User: The target is a bacterial PTS EIIA type-2 domain-containing protein: MELSEFISPQLTKLELSSTTKLDAIKELIDMLDTAGYLTDADAFLKSVLEREKVGSTGIGKGIAIPHSRTSTVREVVVAIGRSSAGIEFEALDNRPVHLVFLIAAPIESGGLYLKALARLSRLLRYQEFRTELMEAESVDEIIKIISAEEK

The starting design is an 83-residue minibinder: SEEEREAVAELVREARDPDSIFSAIERYQRRFGRPLNEEELRRALRRFAEIEYTPEQREDLRDALEVFSPDAADALEEVIRRQ

Co-folded model of the target and the binder:
């Protein structure tokens, strides 16, 4: 299983227009909903925010990985957003977030939800990978960078 | 607290694979409104130490736990190392 199976250009935004945690998550959820992955976007948003209340998924180094699994999600999918300006995400290192990876999954996914979360967390540890994503000039380039690192 | 410690033990007792373990930890954190601390994580993960995992399953659980905190991933490594 590779991350490239859960990402796509339609679910990737080169520059988010949002500057806050709530608005960034809403922007990414709207992308998922427009693409047909959600049966109830408001219910999914609520579930993601409940997870965020436990502790920010702004794990540091400009990265946030908001996530949730609910019955309102059709299949495991990842929405990606970049913000050169930075997002106030309440990150654990108190720095703005510049890359957001929203992971949505159904309640039952055969372990694909865990694998997606694990693979993203692992790749995003590497500064070179984060730098490549921030320097990408197109959505297609972002997709290629992620796909190449898995191989 | 003793109540939180028992809740961790009960919530994760049923888990049999990395996805169900991760889900049990998520349910605990949602119930108590905070991340598990290092001691709670070690206790919860020790309960899973008797489950035979593939190396890939262990790596996936470790990497996914990083989203909770670096302490979570360290706690899993500590539990595995002591087996």

How does it sit?

Expert: The structures and binding verdicts here all come from computation, not measurement. The binder docks mainly through helices 2 and 4. Its Phe22, Ala64 and Val67 meet a hydrophobic patch formed by target Tyr113, Leu114 and Leu117. Around them, binder carboxylates pair with target Arg69, Lys115, Arg122 and Arg125. Each trial makes substitutions in the incumbent, the best binder so far.

User: What does Y53Q/E77D do?

Expert: Neither binder residue, loop Tyr53 or Glu77 in helix 5, holds a steady target contact. Predicted affinity rises, making this the incumbent. The replacements make none either, and binder Ala64 stops packing on target Ala118, so contacts don't explain the gain.

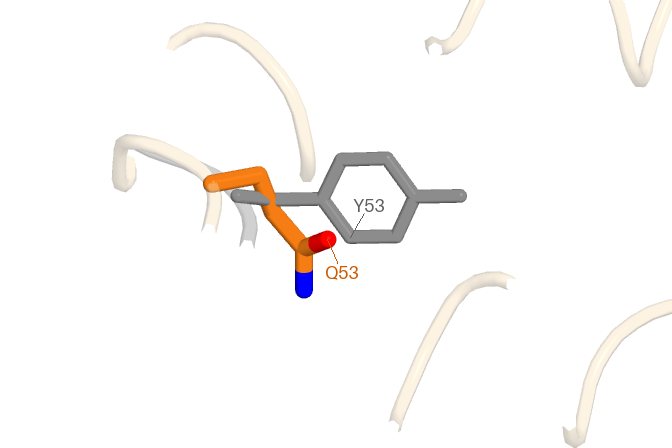
Y53Q has no target residue close enough to draw; close-ups show old side chains gray, new ones orange and target residues blue. Here and below, any dashes link polar atoms that lie close in one sampled model; the text follows the consensus of the predictions, so the two can differ.

User: And D19V/F22L, in helix 2?

Expert: Asp19 forms a salt bridge with target Arg69 and rests on Gly111; Phe22 covers the hydrophobic patch. Computed binding goes down, so the incumbent stays. Val19 packs on target Gly110, Leu22 misses Leu117, and binder Phe68 leaves target Arg51. These losses may contribute, but the substitutions aren't separated.

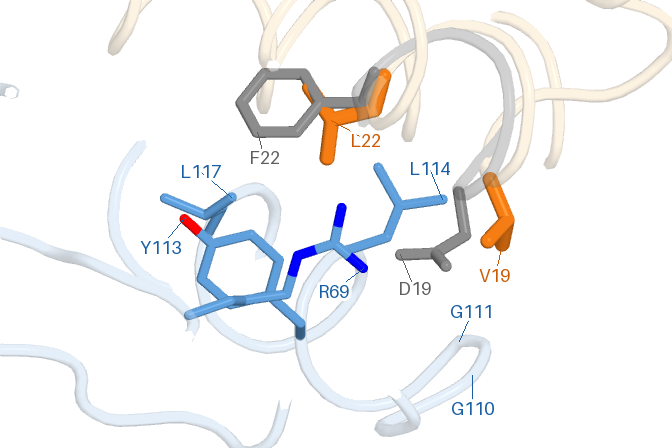
F22L and D19V with target Arg69, Gly110, Tyr113, Leu114 and Leu117.

User: How about F22L/S23N/E38P/F68A?

Expert: Phe22 covers the patch, Ser23 grazes target Arg69, Glu38 has no steady contact, and Phe68 in helix 4 leans on target Arg51. The modelled interface improves, and all four carry forward. Leu22 keeps target Tyr113 and Leu114, while binder Val67 and Ala68 gain backbone hydrogen bonds to Arg51. Removing the ring at 68 may let helix 4 settle closer.

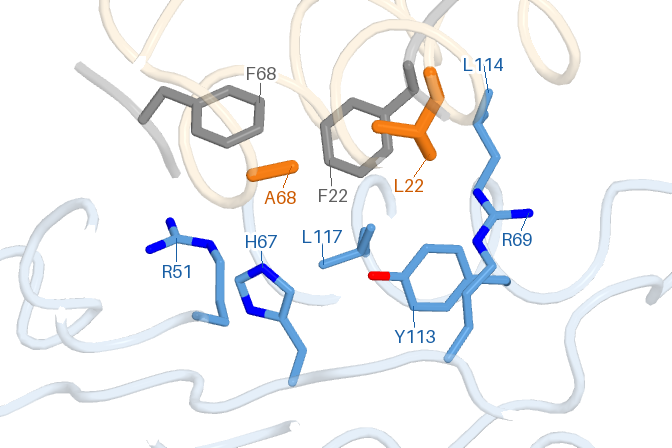
F22L and F68A with target Arg51, Tyr113, Leu114 and Leu117.

User: What happens with L61W/A68W?

Expert: Leu61 brushes target Leu114, and Ala68 has its backbone bond to Arg51. Predicted binding is far weaker, and both are discarded. The tryptophans pack on target Leu114 and Leu117, but binder Leu22 and Glu26 lose target Tyr113. The added bulk probably levers helix 2 away.

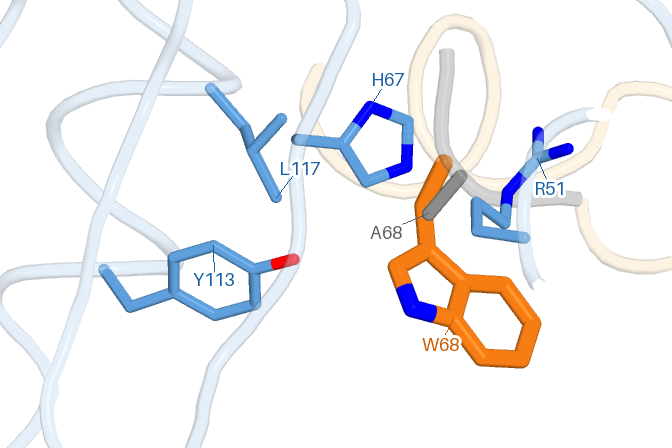
A68W with target Arg51, His67, Tyr113 and Leu117.

User: And E52D/A68L/S69D?

Expert: Of these binder residues, only Ala68 steadily engages the target, at Arg51. Predicted affinity falls, leaving the incumbent in place. Leu68 keeps that bond, but binder Ala64 slips off target Leu114, perhaps because a larger residue at 68 shifts the helix.

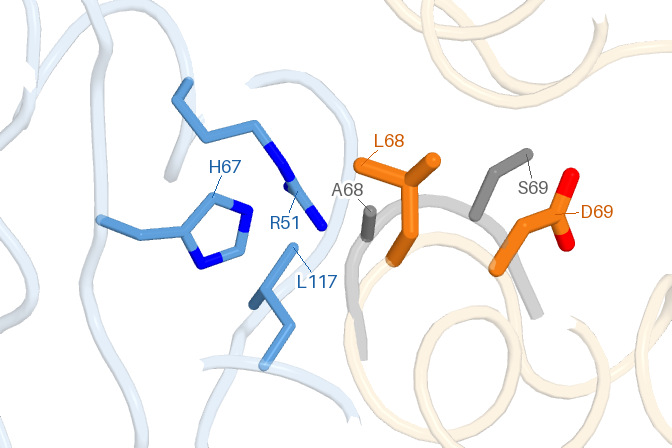
A68L and S69D with target Arg51, His67 and Leu117.

User: What comes of L22K/D60R?

Expert: Leu22 sits on target Tyr113 and Leu114; Asp60 in helix 4 pairs with Lys115 and Arg122. The modelled interface deteriorates sharply, with no reliable docking, so neither stays. Likely causes are a charge on the hydrophobic patch and an arginine facing positive residues.

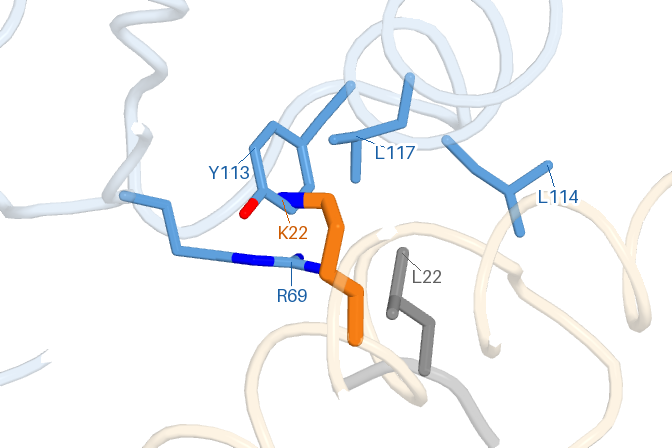
L22K, overlaid on the earlier pose, with target Tyr113, Leu114 and Leu117.

User: How does E26R/E59N/D60W/D63N fare?

Expert: Glu26 binds target Arg69 and Tyr113, and Glu59 skims Arg122. Asp60 pairs with target Lys115 and Arg122, Asp63 with Arg122 and Arg125. Computed binding goes down steeply, and the set is dropped. No dependable pose emerges, plausibly because so much negative charge is removed opposite a basic surface.

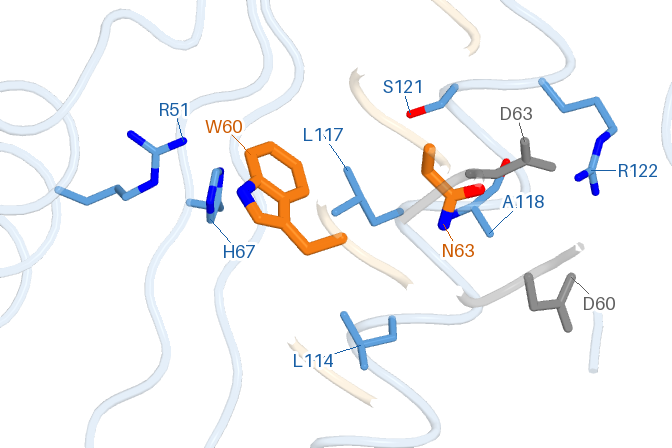
D63N and D60W with target Leu114, Ala118, Ser121 and Arg122.

User: What about R30K/A64F/V67T?

Expert: Arg30 just reaches target Arg69. Ala64 nestles against target Leu114, Leu117 and Ala118, while Val67 packs on Ile65, Leu117 and Ser121. The combination is predicted to be very harmful and is rejected. Its placement is uncertain, but phenylalanine may not fit, and threonine brings a hydroxyl into largely nonpolar surroundings.

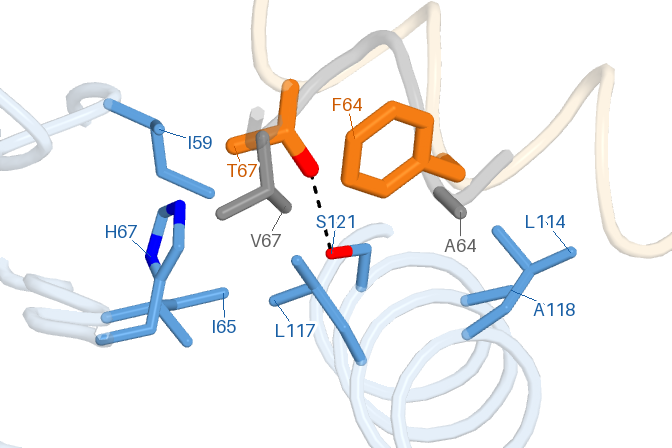
V67T and A64F with target Ile65, Leu114, Leu117 and Ala118.

User: And E59R/D60G/L61A/A64M, all in helix 4?

Expert: Glu59 and Leu61 make glancing contacts, Asp60 pairs with target Lys115 and Arg122, and Ala64 fits against the patch. Predicted affinity falls a long way; the incumbent stands. The binder finds no convincing position. Lost salt bridges, a helix-loosening glycine and crowding at 64 could each contribute.

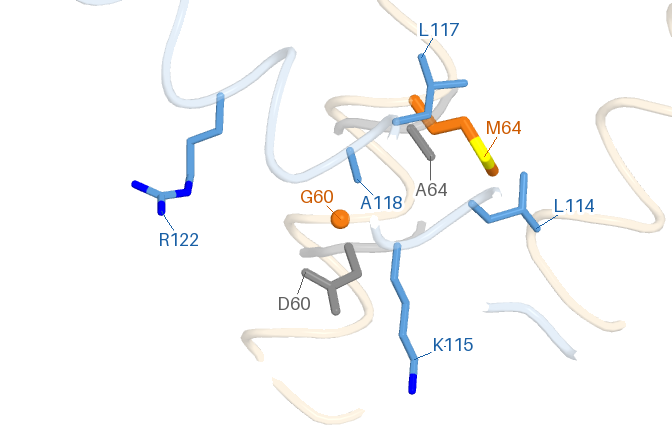
A64M and D60G with target Leu114, Lys115, Ala118 and Arg122.

User: What does E26A/Q29E/E59H change?

Expert: Glu26 pairs with target Arg69 and both hydrogen-bonds to and packs on Tyr113. Gln29 rests on target Val54, and Glu59 skims Arg122. Predicted binding is much weaker, so these go no further. Glu29 keeps Val54, but Ala26 and His59 hold nothing steadily. Losing the anchor at 26 is the likeliest cause.

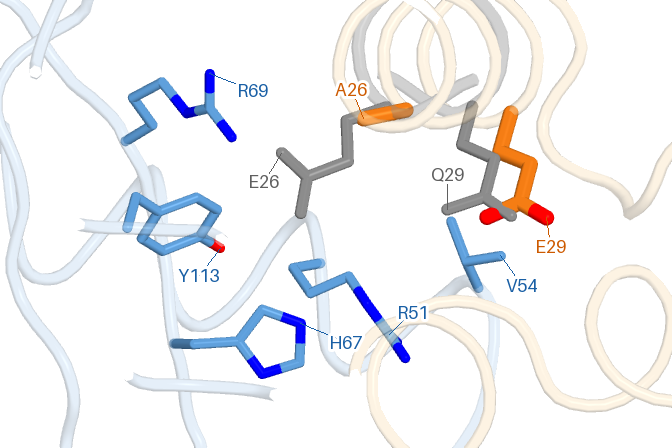
E26A and Q29E with target Val54, Arg69 and Tyr113.

User: How about L22F/I25F/E66A?

Expert: Leu22 touches target Tyr113 and Leu114, Ile25 lacks a steady contact, and Glu66 pairs with target Arg125. The modelled interface deteriorates, and the incumbent remains. Phe22 reaches target Leu117, but Ala66 forfeits the salt bridge and the backbone bonds to Arg51 vanish, which may outweigh the extra packing.

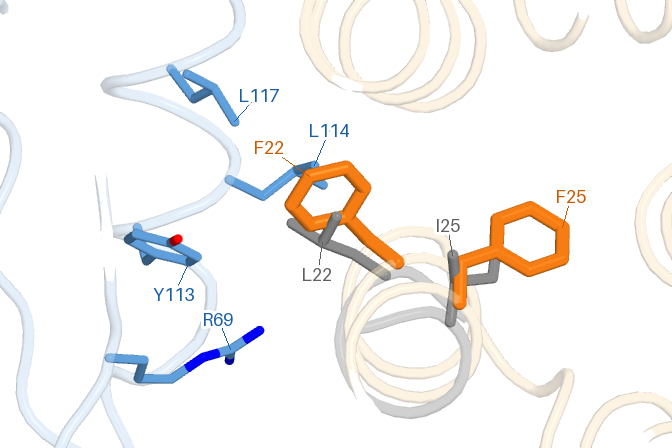
L22F and I25F with target Tyr113, Leu114 and Leu117.

User: And E26S/E59R/A64F?

Expert: Glu26 holds target Arg69 and Tyr113, Glu59 lies near Arg122, and Ala64 sits against Leu114, Leu117 and Ala118. Computed binding goes far down, and nothing is kept. Docking becomes unreliable, consistent with again losing the carboxylate at 26 and overfilling 64.

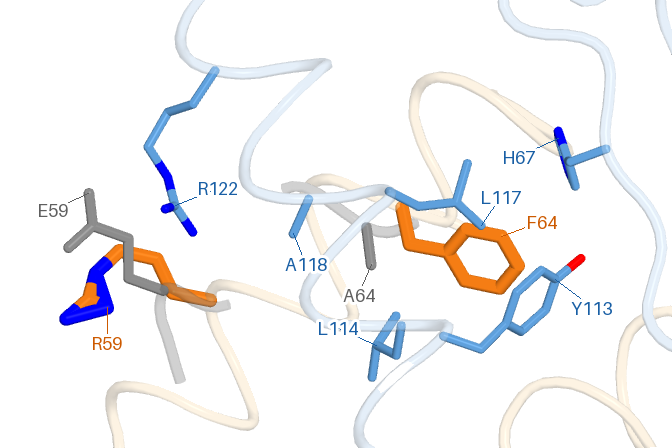
A64F and E59R with target Leu114, Leu117, Ala118 and Arg122.

User: What happens with D19V/E50A/I80L?

Expert: Asp19 now only brushes target Arg69, Gly111 and Leu114; binder Glu50 and Ile80 have no steady contacts. Predicted binding is stronger, giving a new incumbent. Val19 packs on target Gly110, while the others stay clear. Unlike in the earlier D19V trial, there is no salt bridge to surrender, which may explain the difference, though the companion substitutions could matter too.

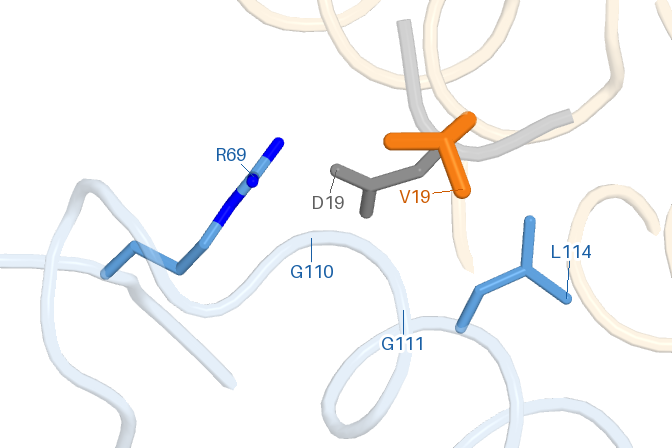
D19V with target Arg69, Gly110, Gly111 and Leu114.

User: How does R30D/A68L/D74R fare?

Expert: Binder Arg30 and Asp74 have no steady partners, and Ala68 bonds to target Arg51. The set is predicted to be harmful and is left behind. Leu68 retains the bond, but binder Ala64 again loses target Leu114, and Glu66 loses Ser121 and Arg125. The repeat suggests that leucine displaces helix 4.

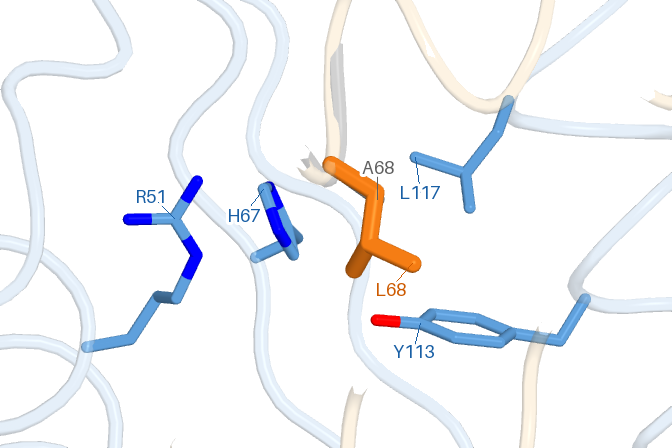
A68L with target Arg51, His67, Tyr113 and Leu117.

User: What about L22E/R34I/E59G/E66D?

Expert: Leu22 covers the patch, Arg34 and Glu59 graze target Val54 and Arg122 respectively, and Glu66 binds Ser121 and Arg125. Predicted affinity falls heavily, so the incumbent holds. No trustworthy pose remains. Burying a charge at 22 is probably costly, and the shorter Asp66 may not reach its partners.

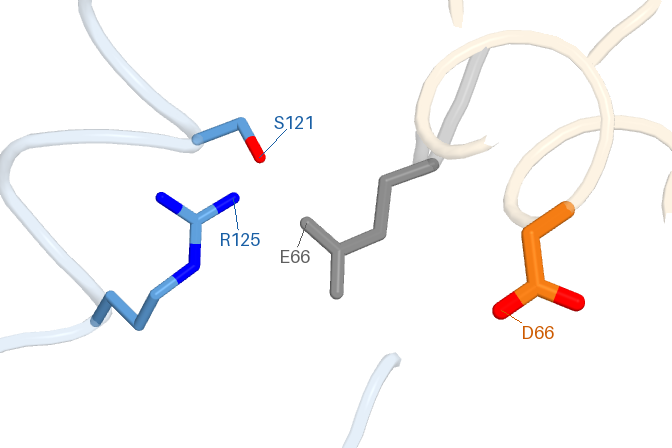
E66D, overlaid on the earlier pose, with target Ser121 and Arg125.

User: And I25F/D74R?

Expert: Neither Ile25 in helix 2 nor Asp74 in helix 5 steadily touches the target. Computed binding goes down, and both are rejected. Their replacements make no steady contact either, leaving the drop unexplained. They may also share the blame in the earlier trials that included them.

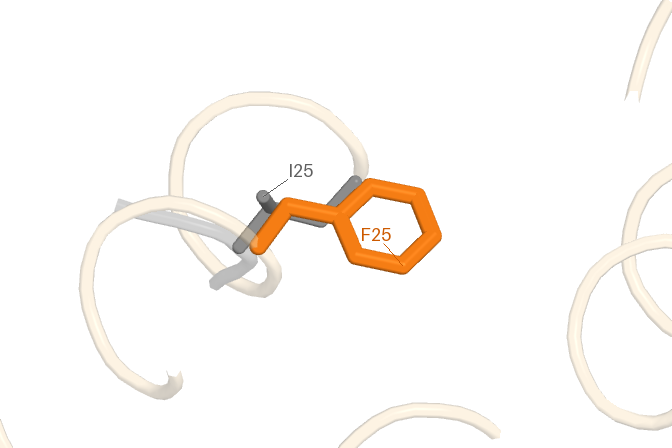
I25F, with no target residue close enough to draw.

User: Which design is best overall, and what does this target want?

Expert: The best carries D19V/F22L/S23N/E38P/E50A/Y53Q/F68A/E77D/I80L: SEEEREAVAELVREARDPVSILNAIERYQRRFGRPLNPEELRRALRRFAAIEQTPEQREDLRDALEVASPDAADALDEVLRRQ

Its predicted binding is far stronger than the starting design's, and its interface is modelled with confidence.

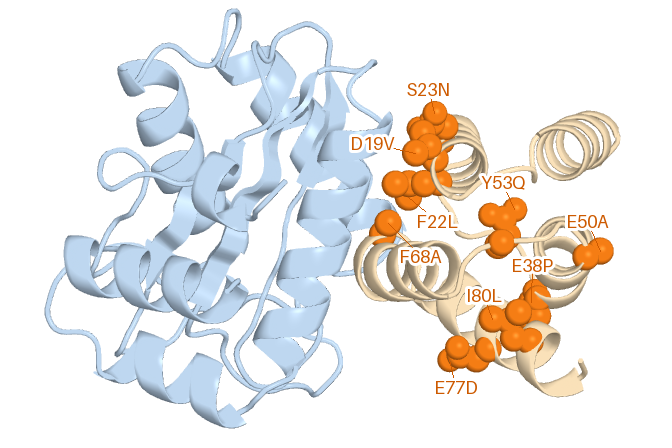
The final complex, with the target pale blue, the binder pale orange and changed side chains as orange spheres.

Substitutions always came in groups, so individual preferences are inferences. The predictions favor a compact nonpolar center: binder Leu22, Ala64 and Val67 on the target patch around Leu114 and Leu117, with Val19 on target Gly110 at the edge. They favor alanine at 68, where the binder backbone meets target Arg51.

Around that center, they favor carboxylates facing the target's basic residues. Binder Glu26 holds target Arg69 and Tyr113, with binder Asn23 also bonding to Arg69. Along helix 4, binder Glu56, Asp60, Asp63 and Glu66 engage target Lys115, Arg122 and Arg125.

The predictions argue against charge at binder position 22, bulk at 64 or 68, and neutralizing or reversing the acids at 26, 60, 63 and 66.